# An antibody Fv against a bacterial DUF4926 protein

A glutamate on one strand of the target, a bacterial DUF4926 domain-containing protein, stood out in this site: it was ringed by hydrogen bonds from the antibody's heavy chain, with hydrophobic side chains close by. All structures and binding effects described here are computed, and experiments would be needed to confirm them.

Target: MIAELDRVIITTDISEYGLEQGDIGTVVLVHQGGKGYEVEFLTLNGETVAIVSLLAAQVRSIGNREIAHARVIN

Starting Fv: VH: EVQLVQSGAEVKKPGESLKISCKGSGYTFTKHYIGWVRQMPGKGLEWMGIINPLLGSTRYSPSFQGQVTISADKSITTAYLQWSSLKASDTAMYYCARFSFIRSYDYWGQGTLVTVSS VL: DIVMTQTPLSSPVTLGQPASISCRSSQSLENILGYIGLSWLQQRPGQPPRLLIYDASTRASGVPDRFSGSGAGTDFTLKISRVEAEDVGVYYCMQSFMFPFTFGGGTKVEIK

Predicted starting complex, target first:
């Protein structure tokens, strides 16, 4: 079960926010018992890019052996 | 019982630094954002930016980016708004407010009047 | 940036009569979970802003039922069914759908 403070990865592009599949965020609120999440996305230097309400299907947990890559946002 | 208590009014000269505070109580400080809002004399409300006290992350309005610093110290449940060099045009009332995506800005501080005069 | 256009600029009303304030956003404020990032604030003379309505239509705690909010998409309305003397002040809509958060220009409600 995804919980507050969990790192999650979006499974699809969220174009209105400039977010792409594979972007990593932090859950800041669990909506409706896990039907959705409020997720905060940061630049690597700590600036908030967006805080987005997402359906459960739009996120997944990070994998134990996954490594992050940097993507430049527009 | 939720309260946001701001530091007292300030009278400053151009070029001086200033840090004003907003102390939250009656709730879990790290579960809500703190936003800062400027109101120039006789004018409307302007959103300056927001901080997540849990993560320390900030977002600024483009109009205020590089002009102020928003910070928080979660150990004393306090958010801050800071200028390194005040201008006369910074004369305004400054409000902090608690924010959530469910209930919006549901609690507001009493305001801090900042007067900057040459 | 999402532009919030508020009308009228001033709303003089007779005590006990209704007031209606409009707010239009430059884009939809509804998220995928159905929450609407539109709120209404009241600022009485000499006081900080106070939340009246969030999620377009939900009254905040302690707000009298003479205040009601409605609307969806880009068109929102705040109504005061019977204006009382304590309702004098400036009313703002605000969007919290997307950064930067933005306010409407304000509507002054006053007794004539």
């Amino acid at each position: 079960m995804i919980a507050e403070l969990d790192r999650v990865i979006i499974t699809t592009d969220i174009s209105e926010y400039g977010l792409e599949q594979g972007d990593i965020g932090t859950v800041v609120l669990v909506h409706q018992g896990g039907k959705g999440y409020e997720v905060e996305f940061l630049t690597l230097n700590g600036e908030t890019v967006a805080i987005v309400s997402l359906l459960a299907a739009q996120v997944r947990s990070i994998g134990n052996r996954e490594i992050a890559h940097a993507r430049v946002i527009n | 019982e939720v309260q946001l208590v701001q530091s007292g009014a300030e009278v400053k000269k151009p070029g001086e630094s200033l840090k004003i505070s907003c102390k939250g109580s009656g709730y879990t400080f790290t579960k809500h954002y703190i936003g800062w809002v400027r109101q120039m004399p006789g004018k409307g409300l302007e959103w300056m930016g927001i901080i997540n006290p849990l993560l320390g992350s900030t977002r600024y309005s483009p109009s205020f980016q590089g002009q102020v610093t928003i910070s928080a110290d979660k150990s004393i449940t306090t958010a801050y708004l800071q200028w390194s060099s005040l201008k006369a045009s910074d004369t305004a009332m400054y409000y902090c407010a608690r924010f959530s995506f469910i209930r919006s800005y549901d609690y507001w501080g009493q305001g801090t009047l900042v007067t900057v005069s040459s | 940036d999402i532009v919030m256009t508020q009308t009228p600029l001033s709303s003089p009303v007779t005590l006990g009569q209704p007031a209606s304030i409009s707010c239009r956003s430059s884009q939809s404020l509804e998220n995928i979970l159905g929450y609407i990032g539109l709120s209404w604030l009241q600022q009485r003379p000499g006081q900080p802003p106070r939340l009246l309505i969030y999620d377009a239509s939900t009254r905040a705690s302690g707000v009298p039922d003479r205040f009601s909010g409605s609307g969806a998409g880009t068109d929102f309305t705040l109504k005061i069914s019977r204006v009382e003397a304590e309702d004098v002040g400036v009313y703002y809509c605000m969007q919290s759908f997307m950064f930067p958060f933005t306010f409407g220009g304000g509507t002054k409600v006053e007794i004539k």

Binder residues carry H: or L: for the heavy or light chain, and target residues have no prefix. Numbering is sequential along each chain, not by an antibody scheme. The glutamate was Glu40, and its partners were H:Tyr33, H:Asn52 and H:Ser57. Each step was compared with the parent, the best design up to that point.

## CDR-L1 and CDR-H3

Step 1, H:I102L + L:N31Y, replaced an isoleucine resting on Leu29 and an asparagine hydrogen-bonded to Ser53. The result was a predicted loss. The variant could not be placed reliably on the target, so no contacts explained it.

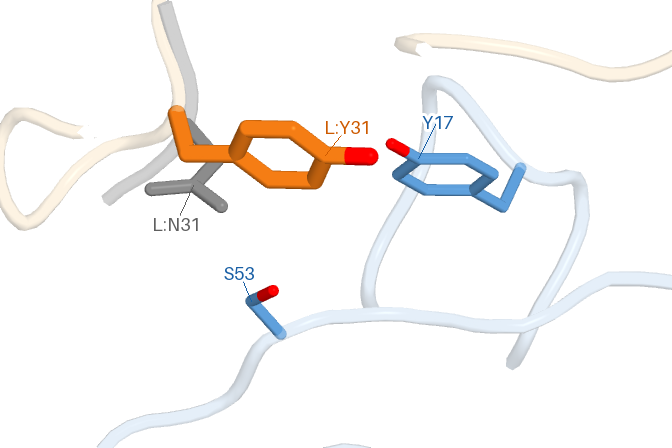
L:N31Y is overlaid on the parent's pose near Tyr17 and Ser53, with the old side chain gray, the new one orange and target residues blue. The close-ups each come from a single predicted structure, whose polar contacts are dashed; the text counts only contacts that most of the models share.

Step 2, L:I32V, shortened a side chain lying against Leu54 and Leu55. This better predicted binder became the parent. Valine kept both contacts, while L:Met98 reached Glu16 and H:Leu55 left Thr26. The smaller branched residue may have let the Fv settle more comfortably.

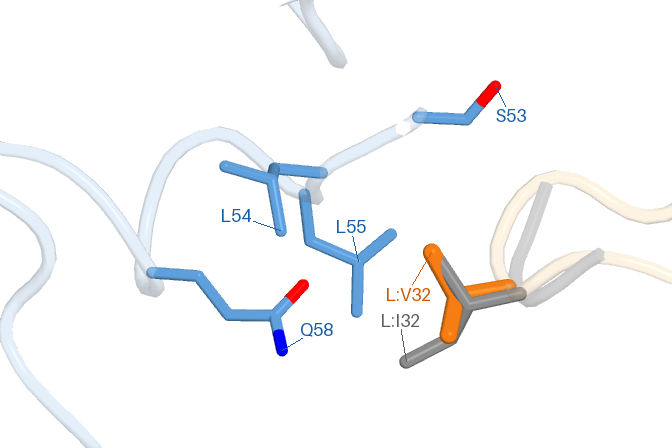
L:I32V is shown beside Ser53, Leu54 and Leu55.

In step 3, H:I102Q + L:V32I put a polar residue at the Leu29 contact and restored isoleucine beside Leu54 and Leu55. A large predicted loss followed, with no dependable pose. It exceeded what undoing step 2 should have cost, suggesting that glutamine suited hydrophobic Leu29 poorly.

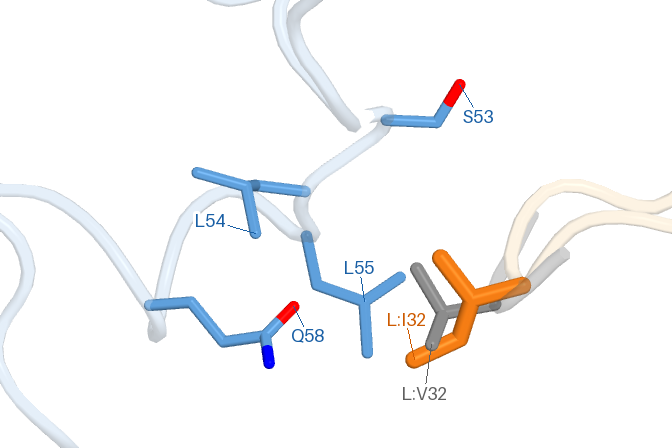
L:V32I appears with Ser53, Leu54 and Leu55.

## CDR-L3 and the target's helix

Step 4 was L:F97R + L:F99L. The backbone of L:Phe97 had hydrogen-bonded to Tyr17, and L:Phe99 had leaned on Ile51. The pair was predicted to improve binding and was carried forward. L:Arg97 formed a salt bridge with Glu16 and a hydrogen bond to Tyr17, L:Leu99 still met Ile51, and H:Leu55 regained Thr26. Charge pairing was a plausible cause, though neither edit was tested alone.

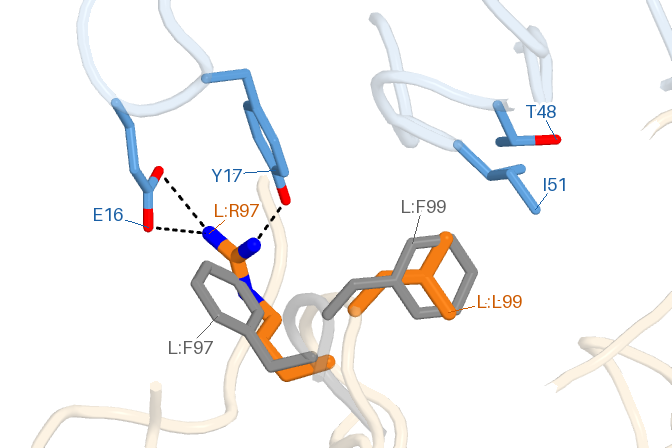
L:F97R + L:F99L is shown with Glu16, Tyr17, Thr48 and Ile51.

## CDR-H2 and the other loops around the site

Step 5, H:R59T, removed an arginine that lay against Thr48 and hydrogen-bonded to the backbone of Thr48 and Val49. Predicted binding was about the same, and the parent stayed. Threonine only grazed Thr48, while H:Leu55 picked up Glu40 and L:Leu33 picked up the target's Leu55. Perhaps the arginine's bonds were worth little, or the new packing offset their loss.

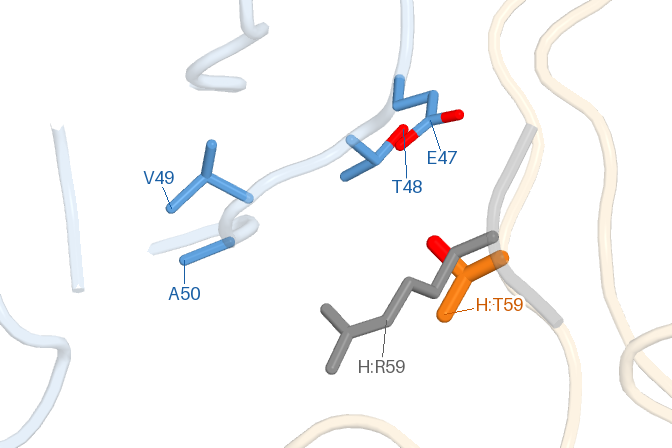
H:R59T is shown along Glu47, Thr48 and Val49.

Step 6, H:R59Q + L:R97K, changed that same arginine and the one engaging Glu16 and Tyr17. The prediction hardly moved, and neither edit was kept. Glutamine held the bond to Thr48's backbone, and lysine preserved the salt bridge, so both probably served as close substitutes.

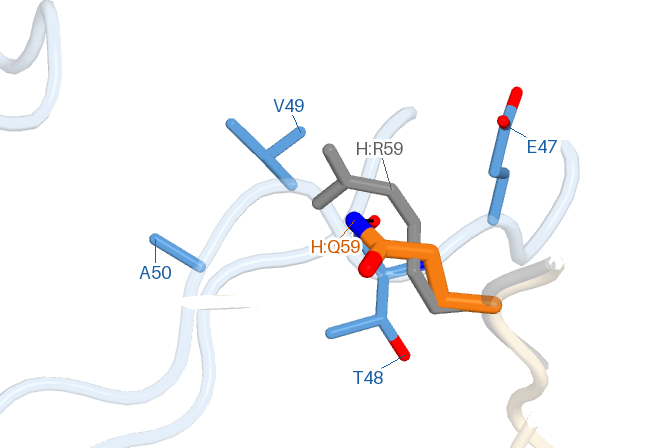
H:R59Q appears beside Glu47, Thr48 and Val49.

Step 7, H:L54M, exchanged the leucine touching Leu5. It left predicted binding essentially unchanged and was not adopted. Methionine also touched Leu5, which apparently accepted either nonpolar chain.

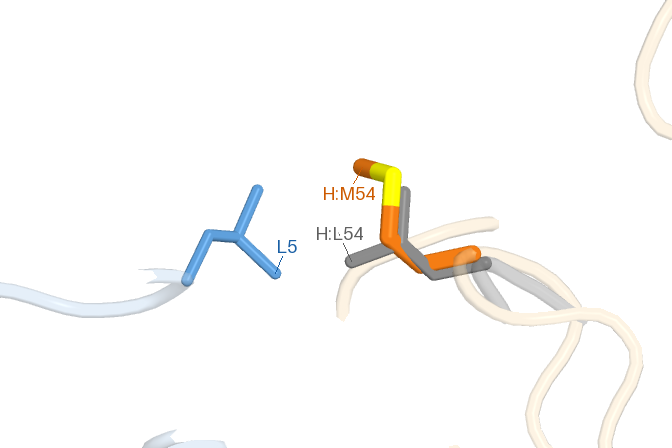
H:L54M is shown next to Leu5.

Step 8, H:R59E + H:F101P, reversed the charge beside Thr48 and replaced a ring lying on Glu38 and Ile51. The variant was a poorer predicted binder. H:Glu59 sat near the likewise negative Glu47, and proline kept Glu38 but lost Ile51. Repulsion, lost packing or proline's constraint on the loop could each have outweighed the contacts gained elsewhere.

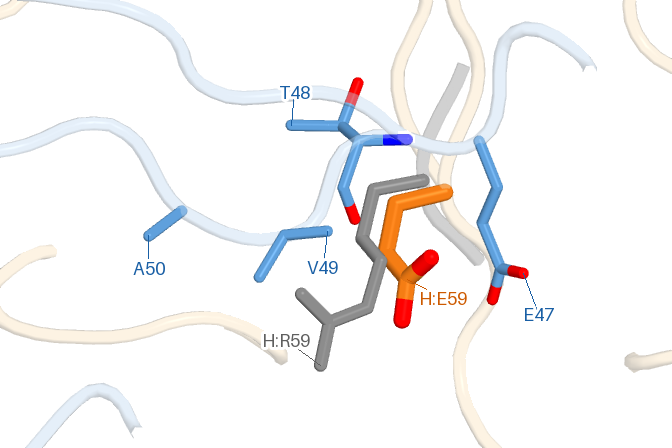
H:R59E is drawn with Glu47, Thr48 and Val49.

In step 9, H:R59G + L:L99G stripped away side chains that had met Thr48 and Ile51, respectively. This was predicted to impair binding. H:Gly59 scarcely reached Thr48, and L:Gly99 made no lasting contact. Since threonine had been tolerated at H:59, the missing leucine seemed the likelier cause, although glycine could have loosened either loop.

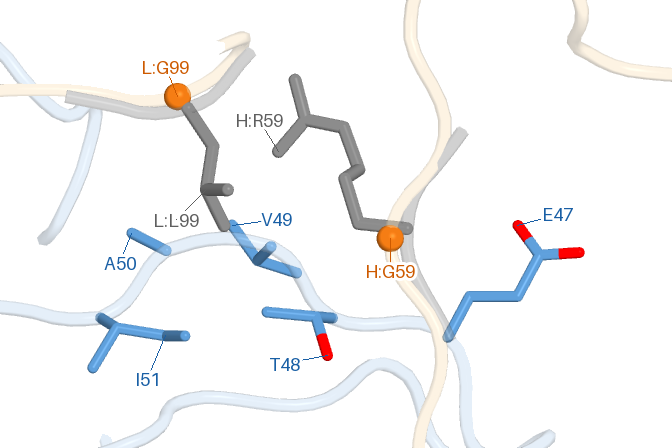
H:R59G + L:L99G is shown with Thr48, Val49 and Ile51.

Step 10, L:V32Y + L:M98H, introduced rings where valine had touched Leu54 and Leu55 and methionine had touched Glu16 and Tyr17. It gave a much poorer predicted binder. No trustworthy pose emerged, so crowding by tyrosine remained only a guess.

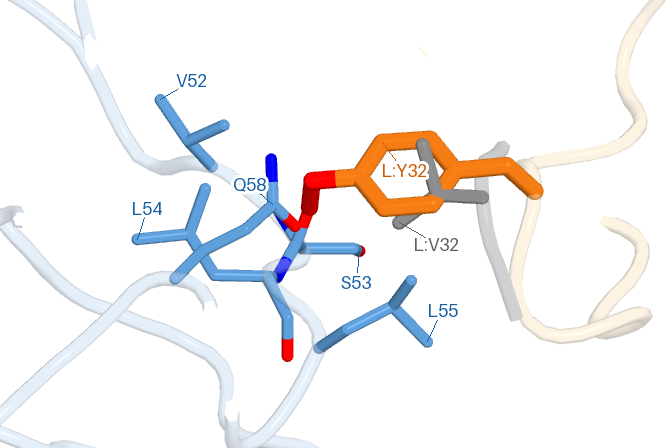
L:V32Y appears near Ser53, Leu54 and Leu55.

## The strand face and its borders

Step 11 combined H:T58H + H:F101L. The threonine had paired backbone to backbone with Thr48, and the phenylalanine had covered Glu38 and Ile51. The outcome was a large predicted gain, and both edits entered the parent. H:His58 made backbone hydrogen bonds to Gly46 as well as Thr48, H:Leu101 nestled against Val28, Leu29 and Glu38, and H:Leu55 reached Glu40. Leucine may have fitted this hydrophobic patch better while the backbone pairing extended, but the two contributions could not be separated.

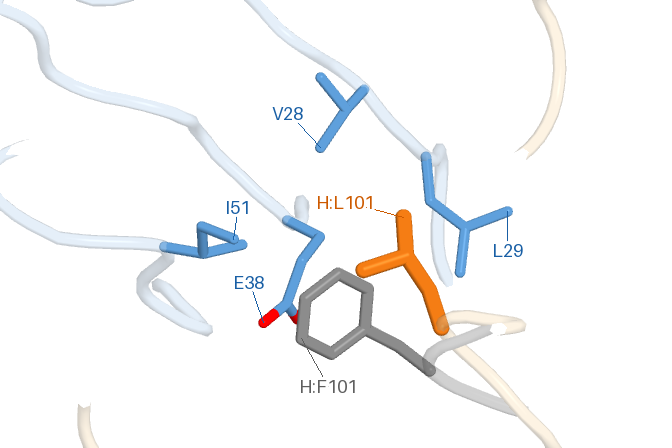
H:F101L is shown among Val28, Leu29, Glu38 and Ile51.

Step 12, H:L54Y + H:L101W, put aromatics in place of the leucine on Leu5 and the leucine on Val28, Leu29 and Glu38. Predicted binding fell sharply. Tyrosine still touched Leu5, but tryptophan lay on Glu38 and Ile51, as phenylalanine had, and L:Arg97 lost its backbone bond to Tyr17. A large ring at H:101 seemed unable to occupy the Val28 and Leu29 patch.

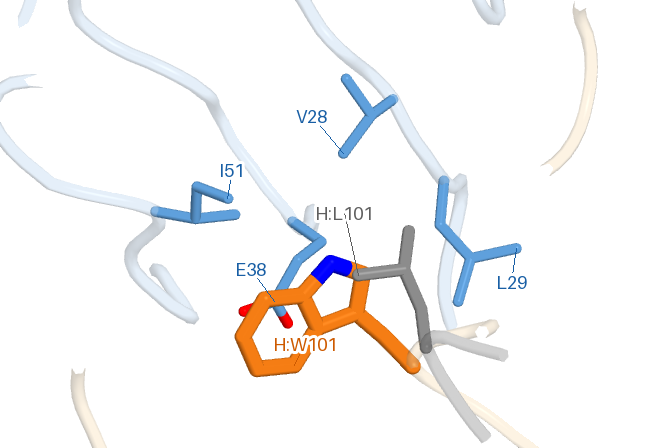
H:L101W is drawn with Val28, Leu29, Glu38 and Ile51.

Step 13, L:N31S, shortened the asparagine that touched and hydrogen-bonded to Ser53. The edit was about neutral in the prediction and was not retained. Serine only brushed Ser53, while L:Leu33 gained contact with Leu55, suggesting that the hydrogen bond was dispensable.

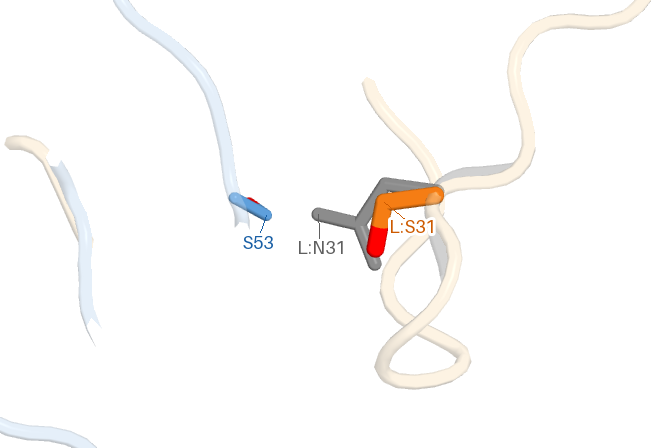
L:N31S is shown beside Ser53.

In step 14, H:H58Q + H:L101H altered the residue paired with Gly46 and Thr48 and the leucine on Val28, Leu29 and Glu38. A predicted loss resulted. Glutamine kept the backbone bonds, whereas H:His101 touched only Leu29. H:Arg103 gained a salt bridge to Glu38 and a bond to Ile51's backbone, but other contacts vanished, including that of H:Ile102 with Leu29. A polar ring on the hydrophobic patch was the more likely problem.

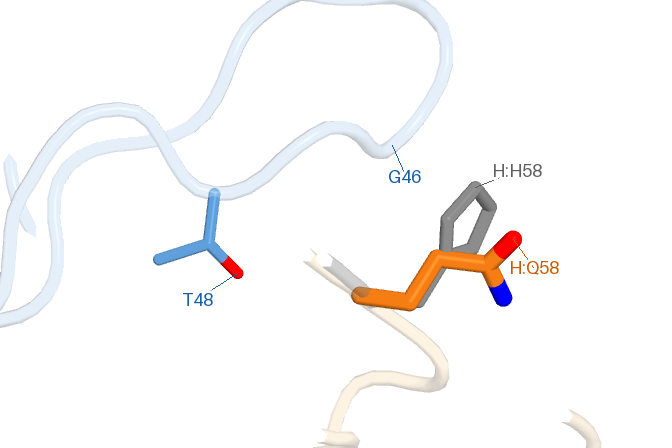
H:H58Q appears with Gly46 and Thr48.

Step 15, L:T58S, changed a CDR-L2 threonine that had no stable contact with the target. Predicted binding held level, and the parent remained. Serine made no stable contact either, as expected for a position away from the interface.

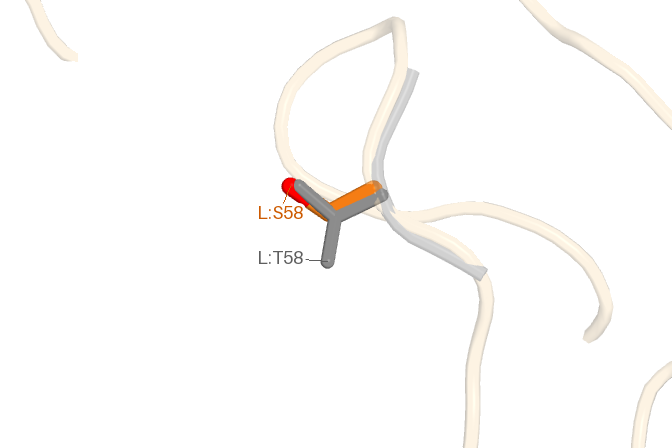
L:T58S is shown with no target residue near enough to draw.

Step 16, H:L101I + L:N31E, swapped the leucine on Val28, Leu29 and Glu38 for its isomer and made Ser53's partner acidic. The pair was predicted to impair binding severely. The Fv shifted, bringing H:Ile101 onto Thr26 and L:Glu31 into a salt bridge with Arg7. H:Tyr33 lost its packing against Glu40, and L:Leu33 left His31 and Gly36. Either isoleucine's branching near the backbone or the new charge might have driven the move.

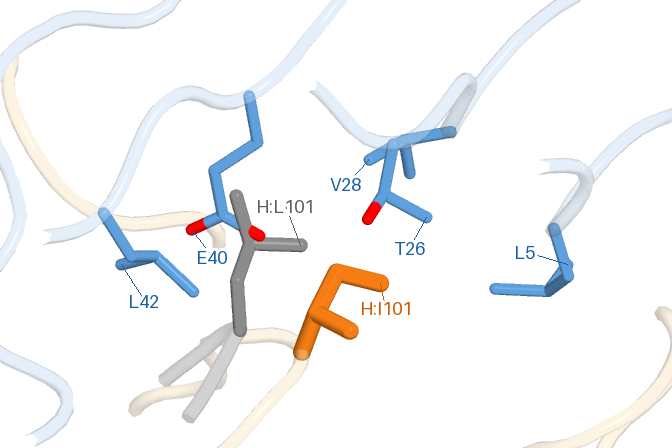
H:L101I is shown near Thr26, Val28 and Glu40, with the parent overlaid on the variant's pose.

## The partners of Glu40 and Glu16

Step 17 was H:Y33F + L:R97Y. The tyrosine had hydrogen-bonded to Glu40 and rested on it and Ile51, while the arginine had engaged Glu16 and Tyr17. The variant was a comparable predicted binder and did not replace the parent. H:Phe33 kept the packing without the hydrogen bond. L:Tyr97 traded the salt bridge for a hydrogen bond to Glu16 and packing on both helix residues. L:Gln27 also bonded to Glu16, while CDR-H2 lost some contact. The edits may each have been neutral, or may have cancelled out.

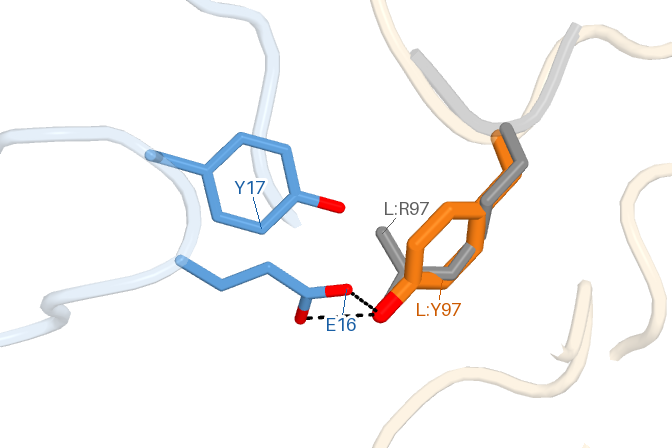
L:R97Y is shown with Glu16 and Tyr17.

## The whole interface

The best design came from step 11 and carried H:T58H + H:F101L + L:I32V + L:F97R + L:F99L. It was a far better predicted binder than the starting Fv.

Final Fv: VH: EVQLVQSGAEVKKPGESLKISCKGSGYTFTKHYIGWVRQMPGKGLEWMGIINPLLGSHRYSPSFQGQVTISADKSITTAYLQWSSLKASDTAMYYCARFSLIRSYDYWGQGTLVTVSS VL: DIVMTQTPLSSPVTLGQPASISCRSSQSLENVLGYIGLSWLQQRPGQPPRLLIYDASTRASGVPDRFSGSGAGTDFTLKISRVEAEDVGVYYCMQSRMLPFTFGGGTKVEIK

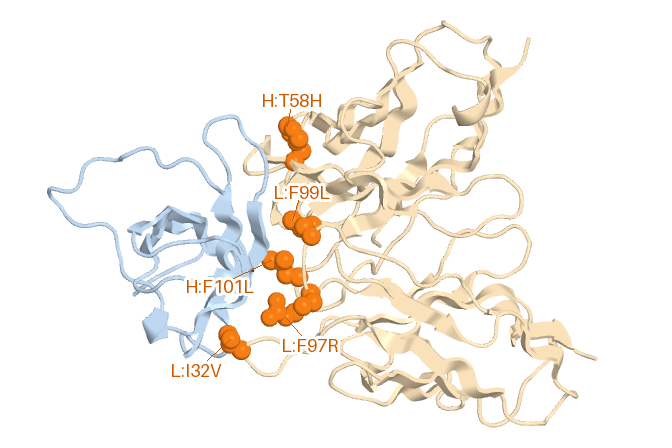
The final complex is shown with the target pale blue, the binder pale orange and side chains that differ from the start as orange spheres.

The predictions favored modest aliphatic side chains on this target's hydrophobic surfaces: leucine at H:101 against Val28 and Leu29, isoleucine at H:102 against Leu29, valine at L:32 against Leu54 and Leu55, and leucine at L:99 against Ile51. Around them, they favored backbone pairing from H:58 to Gly46 and Thr48, and a partner for Glu16 at L:97, where arginine, lysine and tyrosine all appeared workable. Glu40 kept its polar partners in the best design, although H:Asn52 and H:Ser57 were never varied. There was some freedom for methionine at H:54, threonine or glutamine at H:59, and serine at L:31.

The predictions disfavored variants with rings or isoleucine at H:101, tyrosine at L:31 or L:32, glutamate at L:31 or at H:59 near Glu47, leucine or glutamine at H:102, and glycine at L:99. These warnings all came from paired edits, so the blame on any single residue remains an inference.